User: The target is a PqqD family protein from an Altiarchaeales archaeon.

Target sequence: MEIKNYLRPVESENSFKLKRDHDVVIAEIHDIEGLRNAIEIVPGDVIAFHMDNRNDFAAWIESIVGCNTLGKALQEIQLNSEDIESTRRKLVEVLDLSISLMKEVLGETKD

Starting minibinder sequence: FDPELERELEDFYEEALKNYDDPSIIIELLLEKFFSSIPYGVTKLGDKAKAEQVVTIGARLLKEVVAMQ

Predicted structure:
Amino acid sequence: MEIKNYLRPVESENSFKLKRDHDVVIAEIHDIEGLRNAIEIVPGDVIAFHMDNRNDFAAWIESIVGCNTLGKALQEIQLNSEDIESTRRKLVEVLDLSISLMKEVLGETKD
Amino acid sequence: FDPELERELEDFYEEALKNYDDPSIIIELLLEKFFSSIPYGVTKLGDKAKAEQVVTIGARLLKEVVAMQ
Repeated sequence: MEIKNYLRPVESENSFKLKRDHDVVIAEIHDIEGLRNAIEIVPGDVIAFHMDNRNDFAAWIESIVGCNTLGKALQEIQLNSEDIESTRRKLVEVLDLSISLMKEVLGETKD
Repeated sequence: FDPELERELEDFYEEALKNYDDPSIIIELLLEKFFSSIPYGVTKLGDKAKAEQVVTIGARLLKEVVAMQ
């Protein structure tokens, strides 16, 4: 599996539907970098919705984007309902650093 | 900078090279190790600097394996 495939955007039918609740979609996200950028700016209740006894971010990265190892890593981040901003910060930092790792490797191996 | 973390990651890399011939398999093992180590530094230790060190070392080691392809 090539690392570049993990950063490749997905088609709309496979996009991550960013939600406030079951009925309200506020954005569609097509790649890991887009997800990272969205998590940084969305209201905290969006983060809480997607991390209510589950981790939708991790599931999408694992099952749709296909980066199983990053998905498993994100599963270790637990929602802190008393301090959602700390959870947001952890999600953004893990995604930022993981994207940086993948981009650095790809920048050195350009064909 | 944590020299014990560096040694841990390099030992893992060397062990992967000993046990596997296929660079694609080695890349997957290294990604699993590095992606689990990044959130551990961030979430369990609260140490962003340690997580950044994983990125630096991990990119170096992954580039070596990618060059084998």

All structures and binding effects here are computed, not measured.

The first mutant is S24D+E32S, in binder helix 2. S24 has no stable target contact, while E32 rests against target T69. Does predicted binding drop?

Reply: No, it holds about steady, and the starting design remains the reference. D24 makes no lasting contact either, and S32 only grazes target T69, which suggests that this packing contributes little.

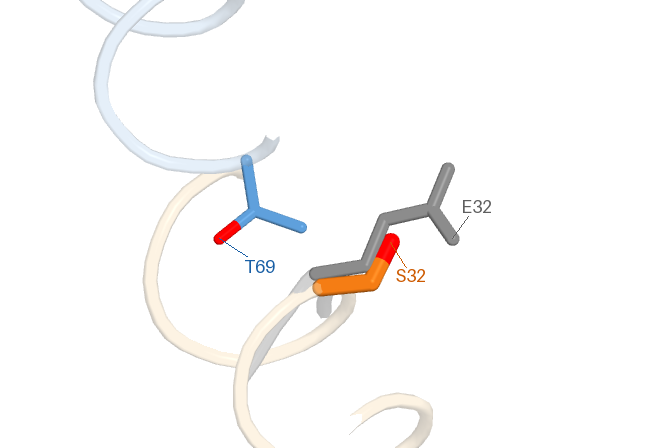
Binder E32S beside target T69, with the old side chain in gray, the new one in orange and target residues in blue. In every panel, a dashed line is a polar contact in that particular model; the text follows the consensus of the predictions, so the two can differ.

User: F35Y+T43S changes helix 2, where F35 nestles among target C67, T69, L70, S98, L101 and M102, and T43 meets target I77 and K90. Summarise the binding consequence.

Reply: Reduced binding is predicted. Y35 loses target C67 and M102, S43 has no stable partner, and binder K63 loses its salt bridge to target E104. The added hydroxyl may suit the largely nonpolar pocket poorly, or the threonine methyl may be missed.

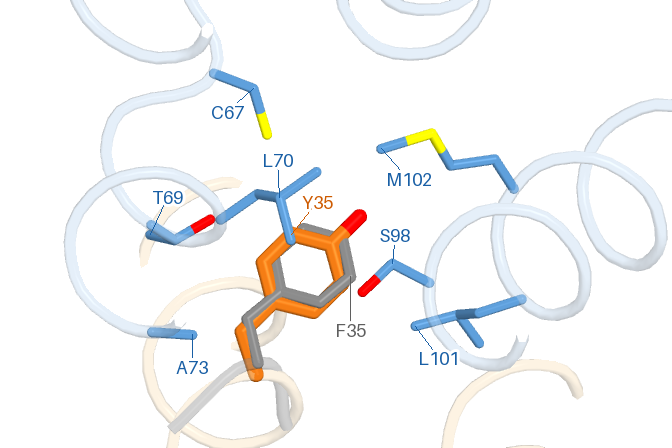
Binder F35Y among target C67, T69, L70, S98, L101 and M102.

User: E32Y+K63N replaces the glutamate beside target T69 and a helix 3 lysine that touches target V105 and pairs with E104. Where does it stand?

Reply: Behind the reference in predicted binding. No reliable bound arrangement emerges, so its contacts are unknown. Asparagine cannot form the salt bridge, a plausible cost, though the bulky tyrosine may also matter.

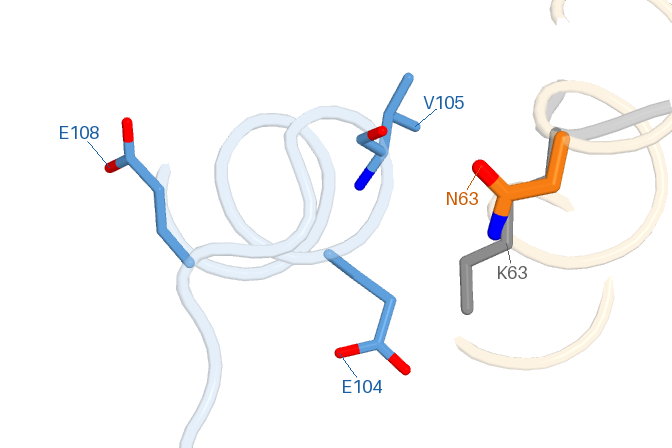
Binder K63N near target E104, V105 and E108.

User: In P39N+L62Y, the helix 2 proline starts against target A73, and the helix 3 leucine against target L101 and V105. Does binding drop?

Reply: No, predicted binding climbs sharply, and this mutant becomes the reference. N39 keeps the packing against target A73 and adds a hydrogen bond to its backbone. Y62 touches target I3 and V105, and binder E52 gains contact with target L97. Asparagine offers a hydrogen bond donor that proline lacks and may relieve helix strain, but this pair alone cannot assign the credit.

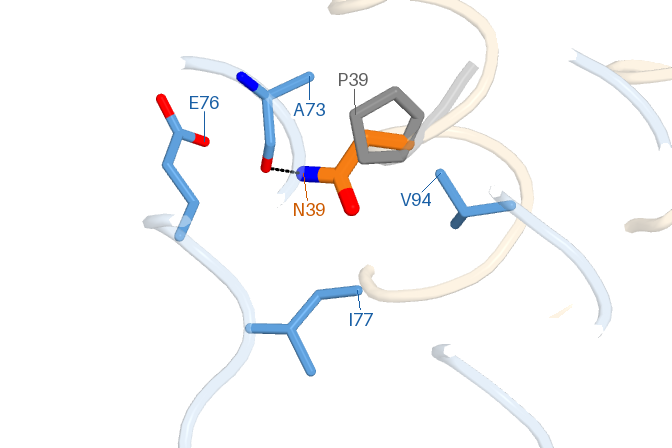
Binder P39N near target A73, E76, I77 and V94.

User: S36A+I57T changes a helix 2 serine that grazes target A73 and a helix 3 isoleucine with no stable target contact. What is the consequence?

Reply: Enhanced binding is predicted, and both substitutions join the reference. A36 still only brushes target A73, and T57 stays out of contact. Elsewhere, binder E32 gains a salt bridge to target K72, while binder E52 slips from target L97. Alanine may steady the helix, but contacts at the substituted sites do not explain the gain.

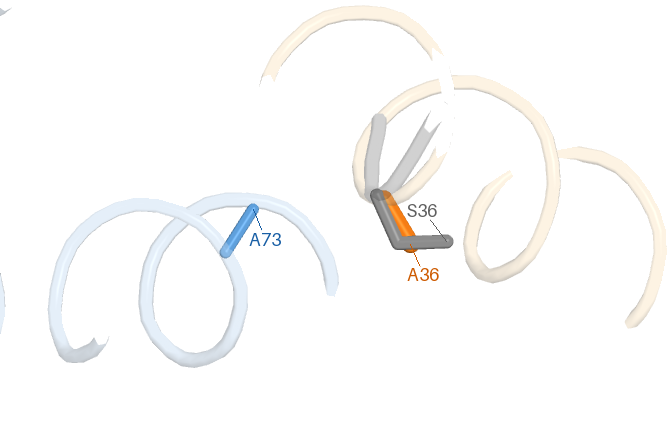
Binder S36A beside target A73.

User: Y62N replaces the helix 3 tyrosine lying against target I3 and V105. How does it compare with the reference?

Reply: It is predicted to fall far behind. N62 keeps only target V105. Binder L31 loses target I3 and binder F35 loses target L101, although binder S24 and I27 gain contacts at the target's N-terminus. A small polar amide probably covers this hydrophobic patch too poorly.

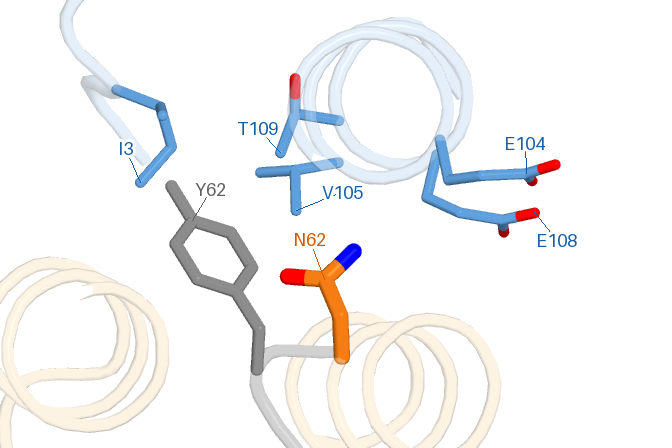
Binder Y62N near target I3, E104, V105, E108 and T109.

User: Judge E28S+K63H. E28 in helix 2 skims target N68 and T69, and K63 pairs with target E104 and touches V105. Does binding drop?

Reply: Yes, it drops in the prediction. S28 has no lasting contact. H63 keeps target V105 but trades the salt bridge for a hydrogen bond to the E104 backbone, and the bridge from binder E32 to target K72 also goes. Weaker charge pairing is a likely cause, though either substitution could contribute.

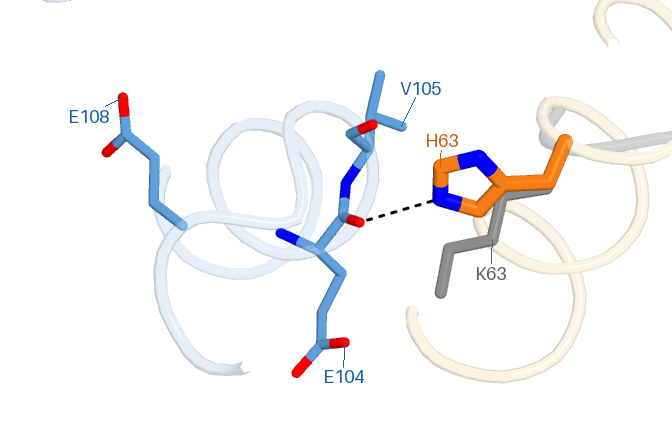
Binder K63H near target E104, V105 and E108.

User: In E32L+A51V, E32 starts against target T69 and paired with K72, while A51 in helix 3 just reaches target L97. Summarise the effect.

Reply: Greatly reduced binding is predicted. L32 rests on target T69 and V51 on target L97, but the salt bridges to target K72 and E104 are gone. Binder N39 shifts its hydrogen bond from target A73 to E76. The new hydrophobic side chains may nudge the binder out of register.

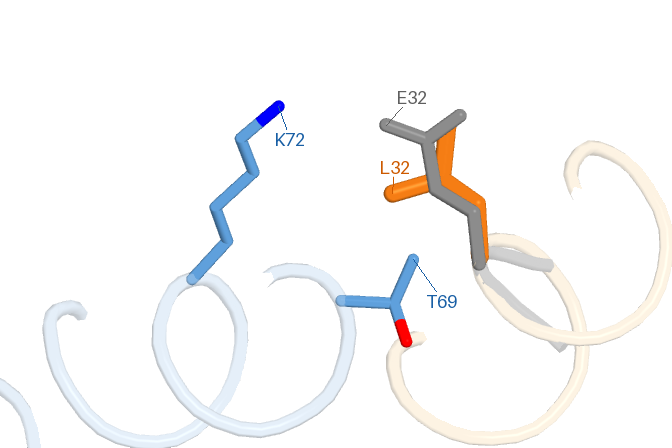
Binder E32L beside target T69 and K72.

User: I38V+E52Q changes two neighbours of target L97: I38 leans on it from helix 2, and E52 brushes it from helix 3. Where does this mutant stand?

Reply: Far behind the reference, as modelled. Both new residues keep similar contacts, yet the salt bridges to target K72 and E104 and the hydrogen bond to target A73 disappear. The local contacts do not explain so large a loss.

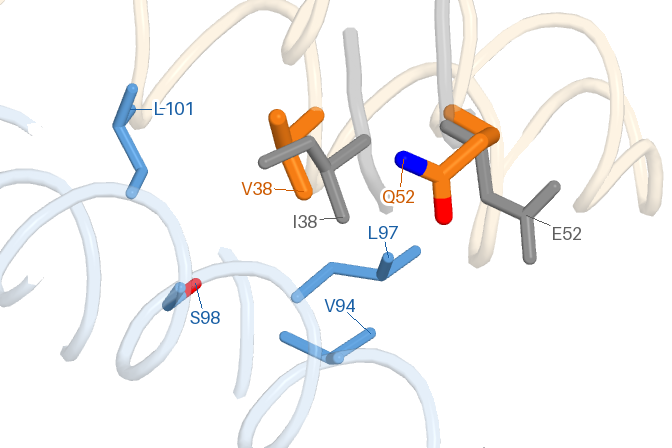
Binder I38V+E52Q near target V94, L97, S98 and L101.

User: Take K63H alone, replacing the lysine that meets target E104 and V105. Does binding drop?

Reply: Yes, predicted binding drops. H63 touches target V105 and hydrogen bonds to the backbones of E104 and V105, but both salt bridges are again absent. This substitution is therefore costly even without E28S, probably because a shorter, mostly neutral histidine cannot match lysine's attraction to glutamate.

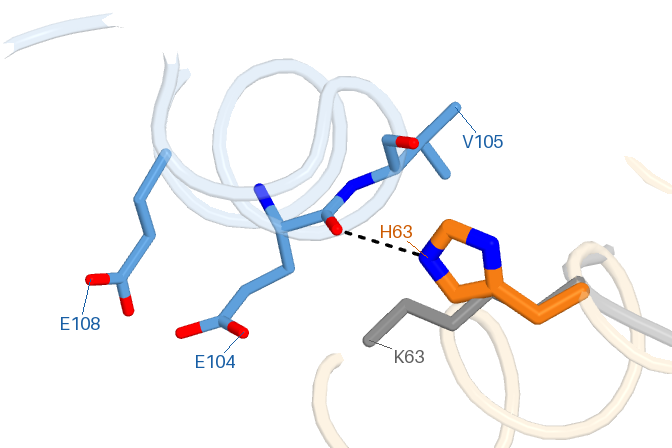
Binder K63H with target E104, V105 and E108.

User: F35Q+K63N replaces that same lysine and the ring enclosed by target C67, T69, L70, S98, L101 and M102. What happens to binding?

Reply: It is predicted to weaken greatly. Q35 hydrogen bonds to target S98 and touches T69, L70 and A73, but gives up C67, L101 and M102. N63 has no stable contact. One hydrogen bond seems a poor exchange for a buried ring and a salt bridge, though their costs cannot be separated.

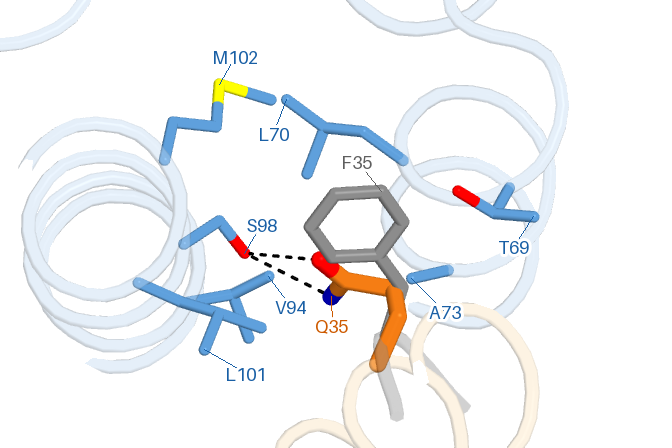
Binder F35Q among target T69, L70, A73, S98, L101 and M102.

User: In N39K+A59K, N39 starts hydrogen bonded to the backbone of target A73, and A59 in helix 3 sits against target E104. Where does it place?

Reply: Far behind the reference in predicted binding, with no dependable docked structure. Target E76 and E104 might look like inviting partners, but long lysines may not fit where the helices approach closely. Either substitution could be responsible.

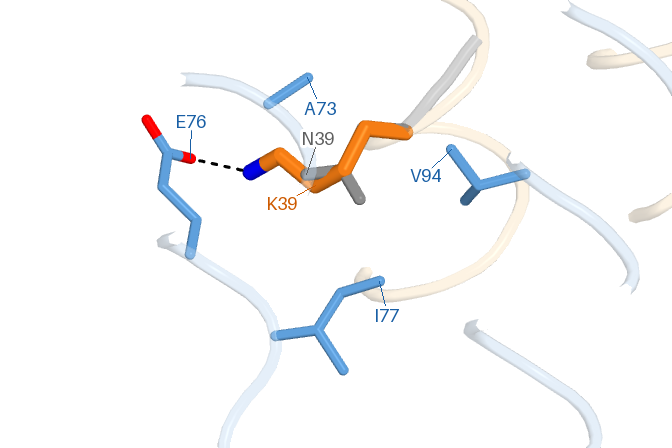
Binder N39K near target A73, E76, I77 and V94.

User: Judge L31V+V55R. L31 in helix 2 touches target I3, and V55 in helix 3 lies against target L97, S100 and L101. Does binding drop?

Reply: Yes, computed binding drops steeply, and the binder's placement is too uncertain to read contacts. A large, charged arginine probably suits this leucine-rich surface badly, while the shorter valine may fall short of target I3.

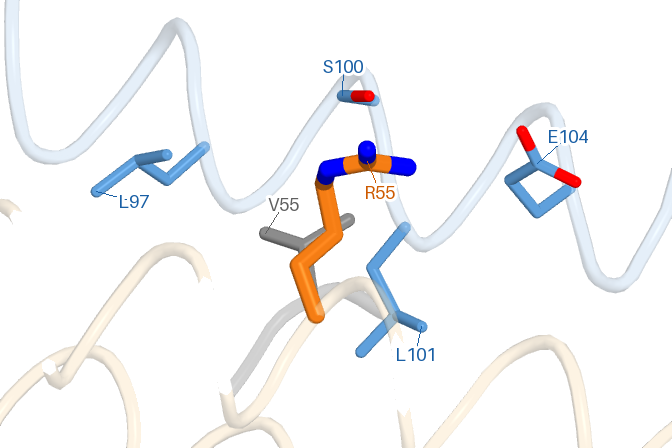
Binder V55R near target L97, S100, L101 and E104.

User: T43W changes the helix 2 threonine touching target I77 and K90. Summarise the consequence.

Reply: Much weaker binding is predicted. W43 keeps both partners, adds target Q78 and hydrogen bonds to the backbone of target E76. These added contacts do not account for the result, though the large indole may be hard to accommodate without strain.

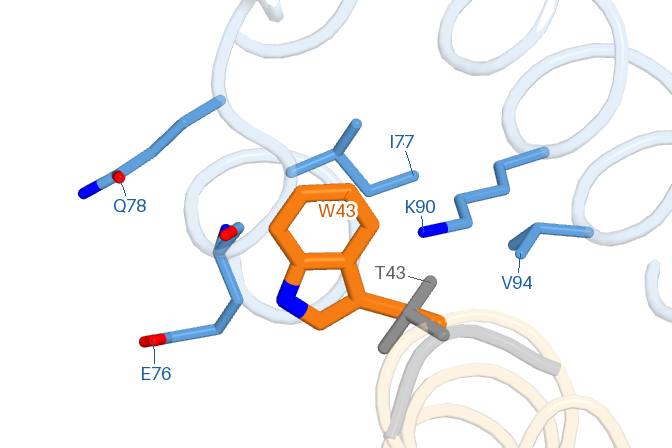
Binder T43W near target E76, I77, Q78, K90 and V94.

User: E52L replaces the helix 3 glutamate that skims target L97. Where does it stand?

Reply: About level in predicted binding, so the reference is unchanged. L52 now packs against target L97, but this contact is probably too peripheral to add much.

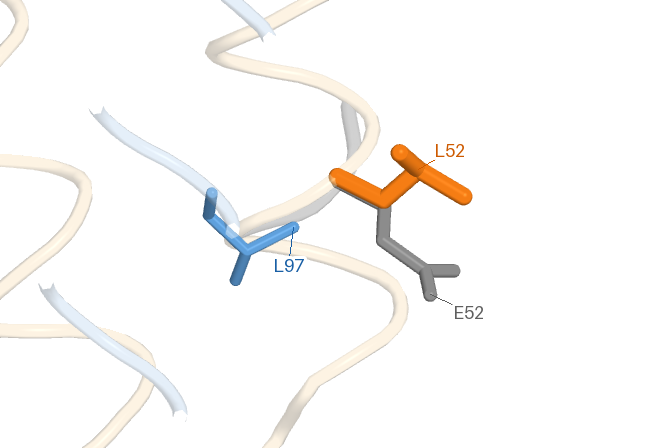
Binder E52L beside target L97.

User: I38H+K63H replaces the isoleucine on target L97 and the lysine at target E104 and V105. Does binding drop?

Reply: Yes, a large drop is predicted, and no trustworthy bound structure emerges. K63H alone costs less, which suggests that I38H adds to the damage, perhaps by placing a polar ring against a hydrophobic surface.

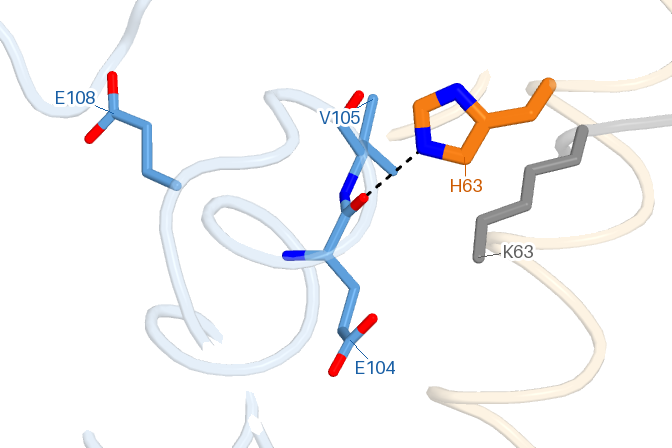
Binder K63H beside target E104, V105 and E108.

User: Y62L restores the original leucine in helix 3, where tyrosine touches target I3 and V105. What is the binding consequence?

Reply: Enhanced binding is predicted, and this becomes the reference. L62 rests on target L101 and V105, binder I27 meets target I3, and binder E28 packs against and hydrogen bonds to target Y6. The salt bridge to target K72 is lost, so it appears dispensable. Leucine seems to fit this nonpolar patch better than bulky tyrosine or polar asparagine, which points to P39N as the source of the gain in P39N+L62Y.

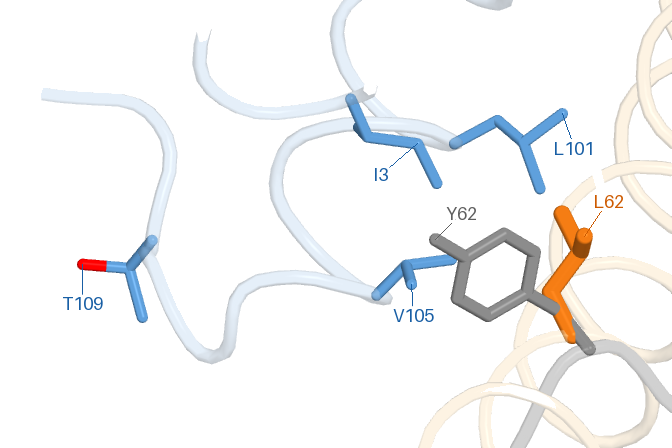
Binder Y62L near target I3, L101, V105 and T109.

User: E28N+A36G changes helix 2, where E28 hydrogen bonds to target Y6 and A36 grazes target A73. How does it compare?

Reply: Roughly level in predicted binding, and neither substitution is kept. N28 only brushes target Y6, N68 and T69, while G36 still skims target A73. Binder L31 trades target Y6 for T69. The hydrogen bond to Y6 therefore seems to matter little.

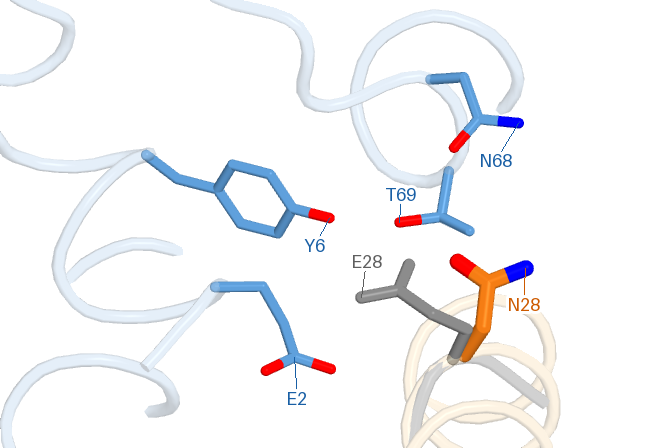
Binder E28N near target E2, Y6, N68 and T69.

User: Which design is best overall?

Reply: The one carrying S36A+P39N+I57T. It is predicted to bind far better than the starting design, with a confidently modelled interface.

Its sequence: FDPELERELEDFYEEALKNYDDPSIIIELLLEKFFASINYGVTKLGDKAKAEQVVTTGARLLKEVVAMQ

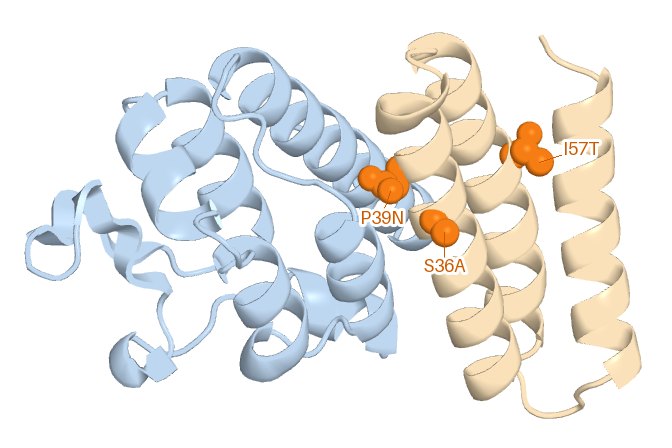
The final complex, with the target in pale blue, the binder in pale orange and the side chains of S36A+P39N+I57T as orange spheres.

User: What does this target want from a binder?

Reply: The predictions favor a closely fitted hydrophobic face on binder helices 2 and 3. Its centre is F35, in the pocket around target L70, L101 and M102. Aliphatic residues surround it: I38 and V55 on target L97, L62 on target L101 and V105, V42 on target V94, and I27 and L31 on target I3. Support for several of these comes only from modelled contacts or paired substitutions.

Among polar binder residues, the predictions favor asparagine at 39 against target A73, a compact threonine at 43, and lysine at 63 to pair with target E104. A36 and T57 help as a pair, for unclear reasons, while binder positions 24, 28 and 52 tolerate some changes.

The predictions argue against tryptophan at 43, histidine at 63, and tyrosine or especially asparagine at 62. With less certainty, because the substitutions come in pairs, they also disfavor added polarity at 35 or 38, shorter side chains at 31 or 38, large hydrophobic residues at 32, and long charged residues at 39, 55 or 59.